The target is a bacterial YlxR domain-containing protein, or possibly one domain of it: MGAEQRQIPARTCVLCRNRRQKDVLFRIVRTPEGDIVFDKTGKLNGRGAYVCRDDGCWDDDVYRGKLQAALKIEIDDSTFKLLYRSINSVIDE

The starting design is a 77-residue minibinder: SRELAEKEARYLRLIAHYQRILRRVQRYRARALKQGNSKRNRFRIDMATERIEVAQAYIAHFKRRLAEVRRLMAAQQ

Here is the predicted structure of the unmutated complex.
């Protein structure tokens, strides 16, 4: 009954559909106001989707469509590209 | 209305949040610029520059949303 072994939860990247441990995924959230942002803390309110940083997940309009479906909102190209830039700039040095 | 005032407050908080990030990353970049020309240090400078640009883009976006909320507040009284 007790947790003998700690495991990091797995989630599915909505873009490539690969299951990955949550600590290598990035939460994108649609806020109640309809803004779409990278949720670094995991604490923002709204509908969330998990994505990986792999270039192949972000290079294709098909993948923008998948994020739109997951968040149930239209995402223009500039918003999609800003999200990618946001997750790629998370280097704490 | 109360709903619009709550939206205004949320956008003000988001703007302040990204402004704090912007100032922190600007200071980090300024320090890195003083530390020499290694490949690793150039990478740090480039990443800080990108993070500054991302923060500025979010600030601009939320300022536009705030302005829209304030126009609606003014139109209602």
């Amino acid at each position: 009954m007790g947790a003998e072994q700690r495991q990091i939860p797995a989630r599915t990247c909505v873009l490539c559909r690969n299951r990955r441990q949550k600590d290598v995924l990035f939460r994108i959230v649609r806020t109640p106001e309809g803004d779409i942002v990278f949720d670094k803390t995991g604490k923002l309110n709204g509908r969330g989707a998990y994505v990986c940083r792999d270039d192949g997940c972000w290079d294709d309009d098909v993948y923008r469509g998948k994020l739109q479906a997951a968040l149930k909102i239209e995402i223009d190209d500039s918003t999609f590209k800003l999200l990618y830039r946001s997750i790629n700039s998370v280097i704490d040095e | 209305s109360r709903e619009l005032a709550e939206k205004e407050a949320r956008y003000l908080r988001l703007i302040a949040h990204y402004q704090r990030i912007l100032r922190r990353v600007q200071r980090y970049r300024a320090r890195a610029l003083k530390q020499g020309n290694s490949k690793r240090n150039r990478f740090r400078i480039d990443m800080a520059t990108e993070r500054i640009e991302v923060a500025q883009a979010y600030i601009a976006h939320f300022k536009r949303r705030l302005a829209e909320v304030r126009r609606l507040m003014a139109a209602q009284q």

The binder's first helix meets the target's Glu33 and Asp35. Its second helix also reaches Asp35, and runs along the target's helical Leu82, Arg85, Ser86 and Ser89 toward Ile91 in a loop. Every structure and binding outcome here is a prediction, with no measured affinity behind it. All swaps are in the binder, and each variant is compared with the baseline, the best design up to that point.

Q: What is the predicted verdict on Val54Asp?

A: Detrimental. Val54, on the second helix, rests against the target's Leu82, Arg85 and Ser86. With aspartate, the binder has no reliable placement. Burying a charge beside a leucine probably costs more than the nearby arginine can repay.

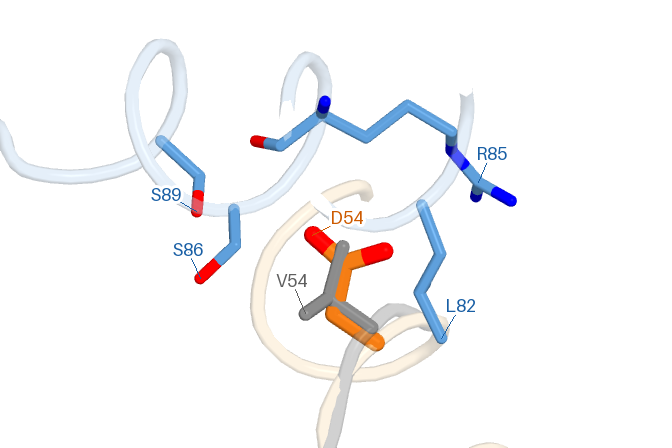
Val54Asp overlaid on the baseline pose by target Leu82, Arg85 and Ser86, with the old side chain gray, the new one orange and target residues blue. Each close-up shows one of several predicted models, with close polar atoms joined by dashes; the text counts only contacts that most of the models share.

Q: How does Tyr28Asp + Glu50Asp stack up against the baseline on predicted binding?

A: Behind it. Tyr28, on the first helix, only grazes the target's Glu93, while Glu50, on the second, forms a salt bridge with Arg85 and touches Ser89. The variant's pose is uncertain. Asp50 may be too short for the bridge, or Asp28 may repel Glu93.

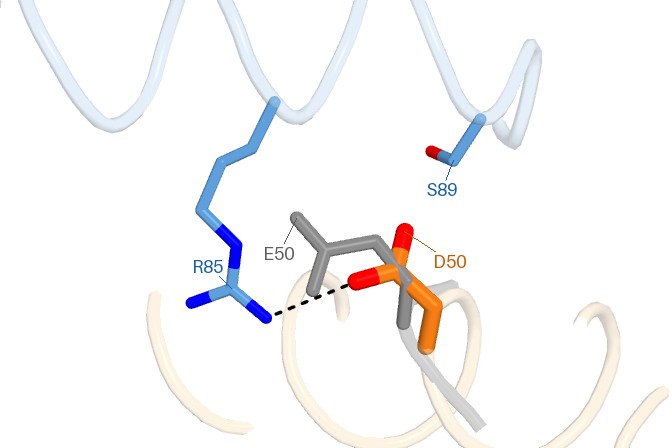
Glu50Asp near target Arg85 and Ser89.

Q: What does Tyr11His + Glu53Tyr do to predicted affinity?

A: Lowers it. Tyr11 lies against the target's Glu33 and Asp35, hydrogen-bonding to the latter, and Glu53 pairs with Arg85. No dependable pose remains. Histidine has less reach and Tyr53 has no charge, so either swap could be responsible.

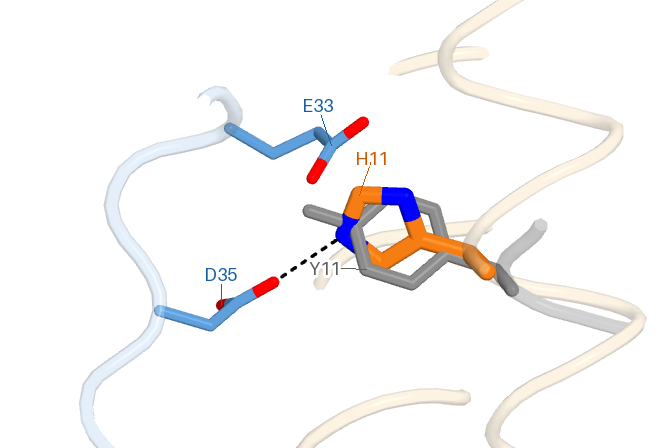
Tyr11His near target Glu33 and Asp35.

Q: Is Tyr28Gln + Val54Leu predicted to improve binding?

A: No, it makes it worse, and the docking becomes uncertain. Leucine keeps position 54 hydrophobic, but may be too bulky for valine's place against the target's Leu82, Arg85 and Ser86. Losing the Tyr28 ring near Glu93 could also contribute.

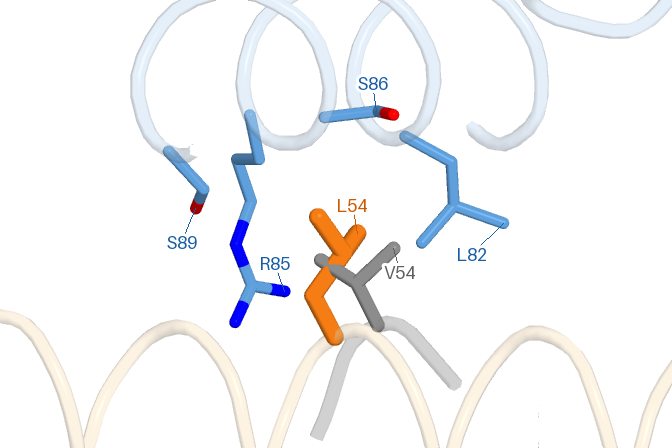
Val54Leu near target Leu82, Arg85 and Ser86.

Q: What is the computed verdict on Arg44Leu + Glu50Tyr?

A: Detrimental, with no trustworthy pose. Arg44, on the second helix, has no lasting contact with the target, whereas Glu50 pairs with the target's Arg85. The lost charge at 50 is the likelier cause, though this pair alone cannot show that.

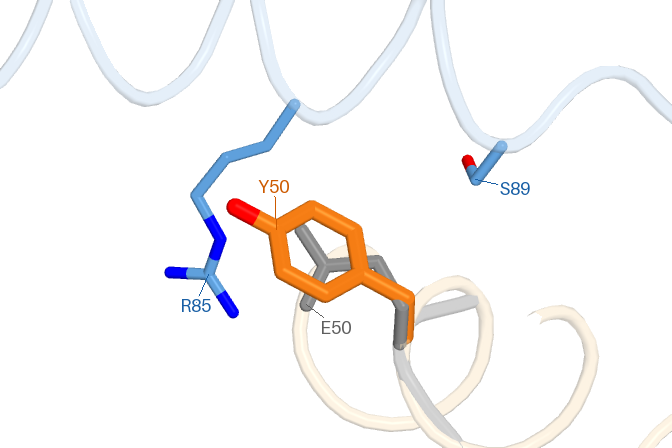
Glu50Tyr overlaid on the baseline pose by target Arg85 and Ser89.

Q: How does Glu50Tyr alone compare with the baseline?

A: Behind it in predicted binding, again without a settled pose. So this swap is enough to do harm with Arg44 intact. A bulky, neutral ring presumably cannot replace a carboxylate that reaches the target's Arg85 and fits beside Ser89.

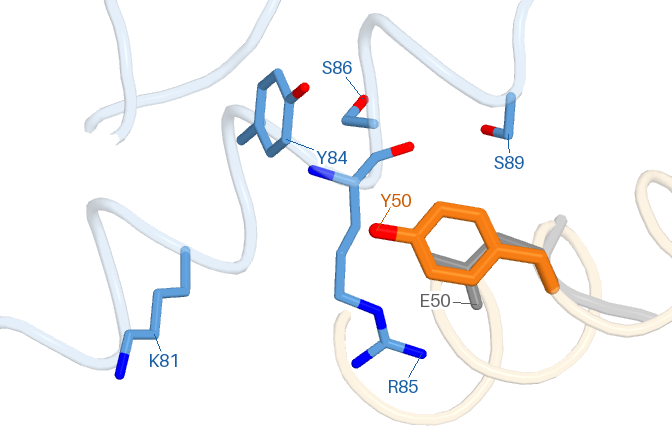
Glu50Tyr overlaid on the baseline pose among target Lys81, Tyr84, Arg85 and Ser89.

Q: What does Met47Arg + His61Gln do to computed affinity?

A: Raises it, and both swaps enter the baseline. On the second helix, Arg47 leans on the target's Ile91 as methionine did, and Gln61 hydrogen-bonds to Asp35 as histidine did. Arginine's long stem can stand in for a hydrophobic chain, and glutamine is a flexible hydrogen-bond donor. Still, the unchanged contacts do not explain the gain, and neither swap can be credited separately.

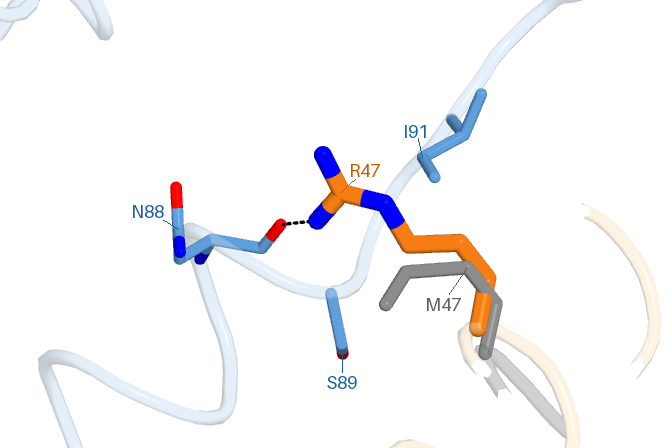
Met47Arg near target Asn88, Ser89 and Ile91.

Q: Does Arg51Asn improve predicted binding?

A: No, it is roughly neutral, and the baseline stays. Arg51, on the second helix, sits near the target's Lys40, a like charge. Asparagine removes that pairing and rests against Ser89. The binder's Leu14 and Tyr28 also gain contact with the target's Leu44 and Ile91, respectively, but these changes bring no clear benefit.

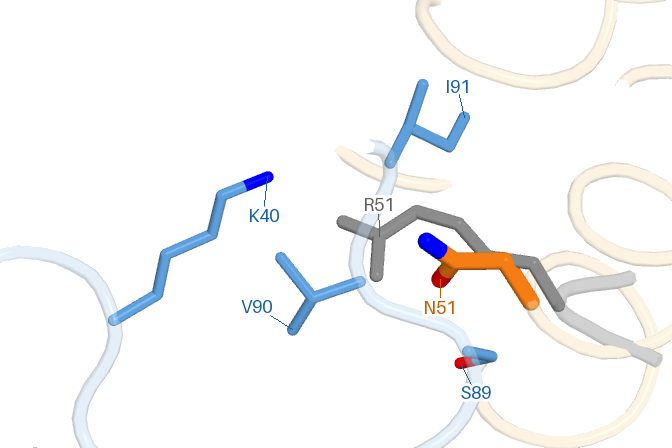
Arg51Asn near target Lys40, Ser89 and Val90.

Q: What is the predicted verdict on Tyr58Glu + Phe62Gln?

A: Strongly detrimental. On the second helix, Tyr58 covers the target's Leu82 and Phe62 lies against Asp35. With both rings gone, the binder finds no convincing pose. Lost packing is a plausible cause, but the two swaps' shares are unknown.

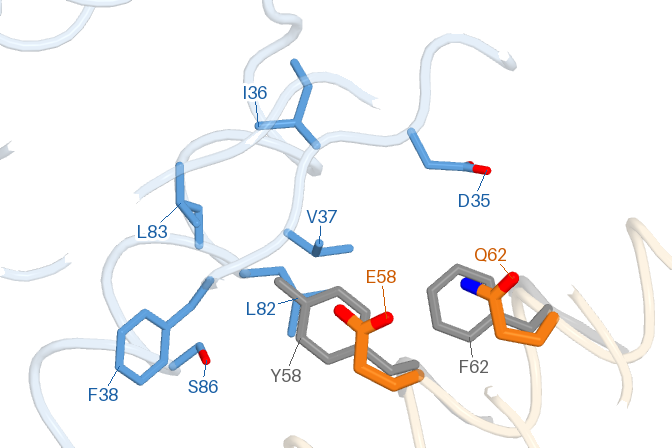
Tyr58Glu + Phe62Gln overlaid on the baseline pose by target Asp35, Val37 and Leu82.

Q: Where does Tyr18Phe + Arg51Asn stand against the baseline?

A: Ahead of it in predicted binding, so both swaps are kept. Tyr18, on the first helix, merely brushes the target's Val37 and Phe38, whereas Phe18 settles against Val37. Asn51 replaces the like charge near Lys40 with a hydrogen bond to the Ser89 backbone. The target's Ile91 trades the binder's Arg47 for Val25 and Tyr28, and Tyr28 also meets Glu93.

Since Arg51Asn alone is neutral, Phe18 appears to make the difference, perhaps in cooperation with Asn51. Shedding a hydroxyl may let the ring sit better on a nonpolar patch.

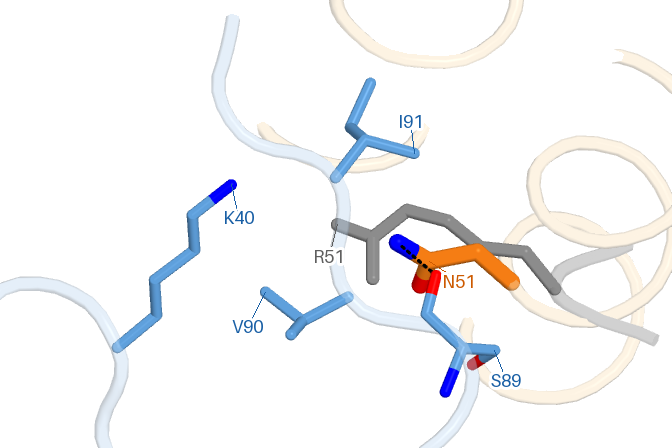
Arg51Asn near target Lys40, Ser89 and Ile91.

Q: What does Phe18Met do to predicted affinity?

A: Lowers it sharply. Phe18 rests on the target's Val37, and with methionine the complex has no reliable pose. Being hydrophobic seems insufficient here: a flexible chain probably cannot supply the flat, rigid surface of a ring.

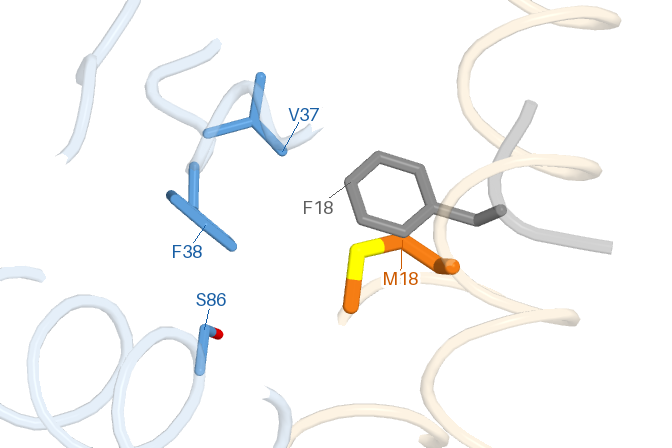
Phe18Met near target Val37, Phe38 and Ser86.

Q: Is Leu14Gln + Glu50Asp expected to improve binding?

A: No, it makes it much worse, leaving the pose unresolved. Leu14, on the first helix, touches the target's Leu44, and Glu50 bridges to Arg85. One swap makes a nonpolar contact polar and the other shortens the acid. Asp50 is again part of a losing pair, but it is never tested alone.

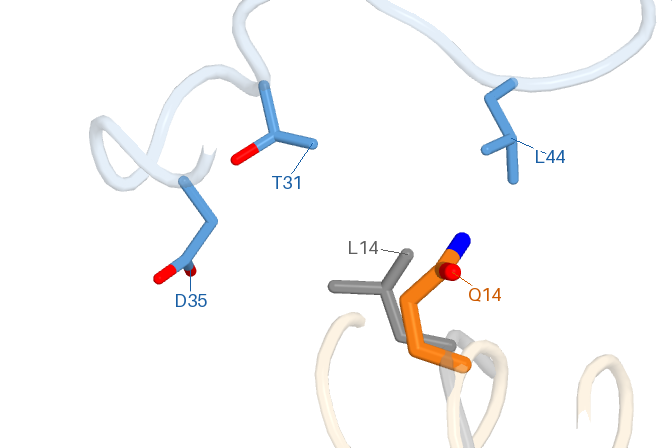
Leu14Gln overlaid on the baseline pose by target Thr31, Asp35 and Leu44.

Q: What is the modelled verdict on Tyr11Phe + Val54Ile?

A: Strongly detrimental, although the binder still docks. Phe11 keeps the target's Glu33 but loses both the packing and the hydrogen bond with Asp35. Ile54 touches Leu82, Arg85 and Ser86, just as valine does. Elsewhere, the binder's Arg47 and Arg65 gain contacts, while Val25 lets go of the target's Ile91 and Tyr28 of Glu93. The missing hydroxyl is a natural suspect, but isoleucine's extra bulk may also shift the helix.

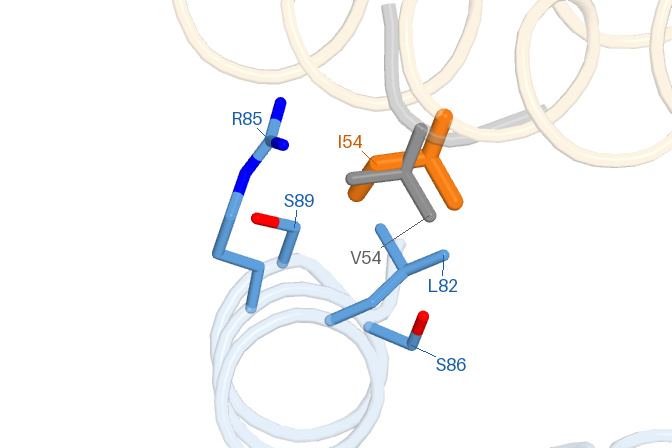
Val54Ile near target Leu82, Arg85 and Ser86.

Q: How does Tyr58Glu alone measure up on predicted binding?

A: Far behind the baseline. Tyr58 now spans the target's Val37 and Leu82, and glutamate leaves no credible pose even with Phe62 retained. A carboxylate is probably costly to bury against these hydrocarbon side chains, and it covers less of them.

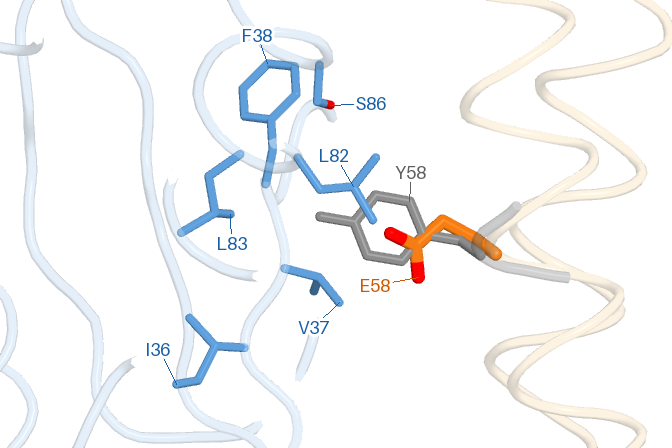
Tyr58Glu overlaid on the baseline pose by target Val37, Phe38 and Leu82.

Q: What does Ala55His do to computed affinity?

A: Raises it greatly, and His55 joins the baseline. Neither alanine nor histidine at this second-helix position holds a contact with the target. Nearby, however, the binder's Arg47 comes to rest on the target's Ser89, and Asn51 gains a further hydrogen bond to that serine. The effect may be indirect, through how the helix sits, but the contacts do not account for its size.

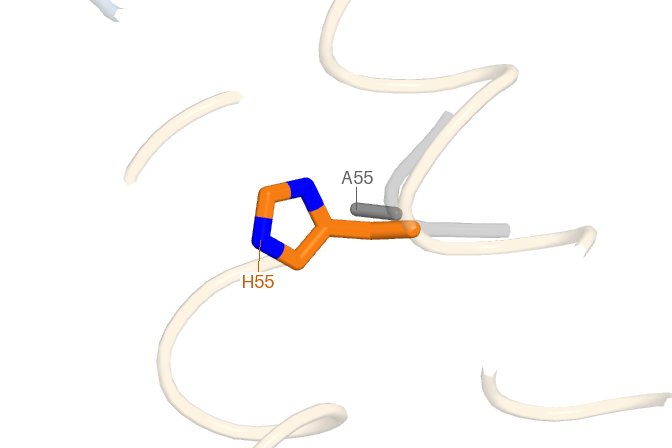
Ala55His, with no target residue close enough to draw.

Q: Does Tyr58Lys + Gln61His improve predicted binding?

A: No, it makes it far worse, with no dependable docking. Tyr58 covers the target's Val37 and Leu82, and Gln61 hydrogen-bonds to Asp35. Histidine makes that same bond in the starting design, so suspicion falls mainly on Lys58. This patch seems to dislike either charge.

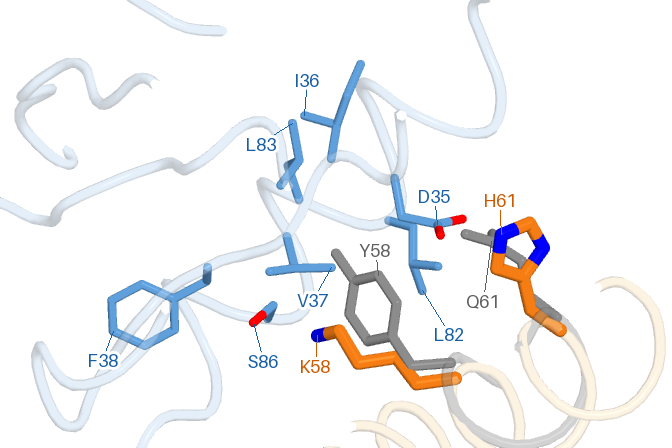
Tyr58Lys + Gln61His overlaid on the baseline pose by target Asp35, Val37 and Leu82.

Q: What is the predicted verdict on Val25Phe + Val54Gln?

A: Strongly detrimental, and the binder's placement becomes unclear. Val25, on the first helix, touches the target's Ile91, where phenylalanine may crowd the interface. Gln54 puts a longer, polar chain against Leu82, Arg85 and Ser86. Either could hurt, though every variant replacing Val54 has fallen behind.

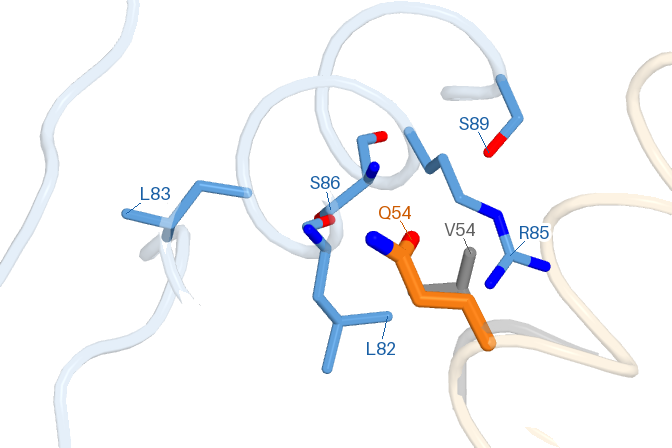
Val54Gln overlaid on the baseline pose by target Leu82, Arg85 and Ser86.

Q: How does Arg13Ala stack up on predicted binding?

A: Roughly level, so the baseline keeps Arg13. Neither residue at this first-helix position stays in touch with the target, which probably explains why the long, charged side chain is dispensable.

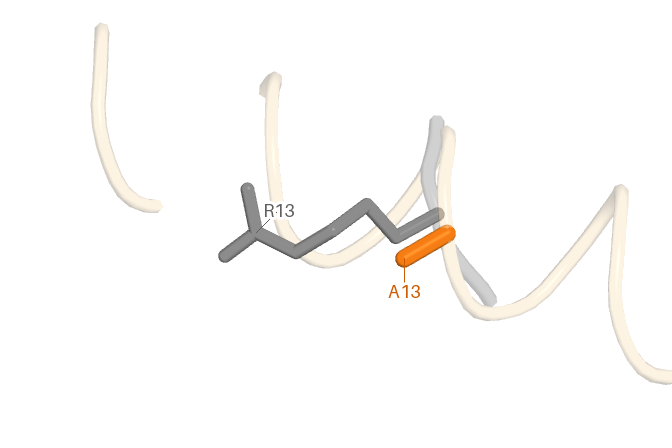
Arg13Ala, with no target residue near enough to show.

The best design carries Tyr18Phe + Met47Arg + Arg51Asn + Ala55His + His61Gln. It has a confidently modelled interface and is predicted to bind far better than the starting design.

Its sequence is: SRELAEKEARYLRLIAHFQRILRRVQRYRARALKQGNSKRNRFRIDRATENIEVHQAYIAQFKRRLAEVRRLMAAQQ

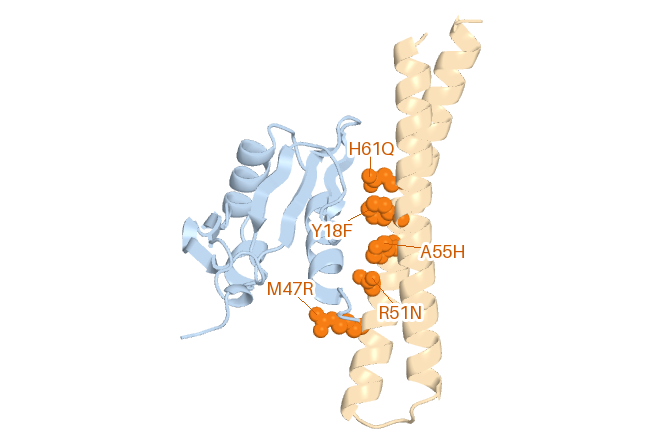
The final complex, with the target pale blue, the binder pale orange and side chains that differ from the start as orange spheres.

So what does this target want? The predictions favor nonpolar cover for its Val37 and Leu82, with binder Phe18, Tyr58 and a compact Val54. The binder's Leu14 against the target's Leu44, and Val25 and Tyr28 against Ile91, extend that packing, though they are changed only in pairs.

Around this core, the predictions favor matched polar partners. The binder's Glu50 and Glu53 face the target's Arg85, while Tyr11, Gln61 and Arg65 engage Asp35. Binder Asn51 hydrogen-bonds to the target's Ser89 and is favored in company with Phe18. Arg47, which arrives together with Gln61, also rests on Ser89, and His55 helps without a direct contact.

The clearest things to avoid, by these predictions, are an acid at binder position 54 or 58, tyrosine at 50 and methionine at 18. Paired swaps also counsel against a larger residue at 54, lysine at 58, a shorter acid at 50 and losing the hydroxyl of Tyr11.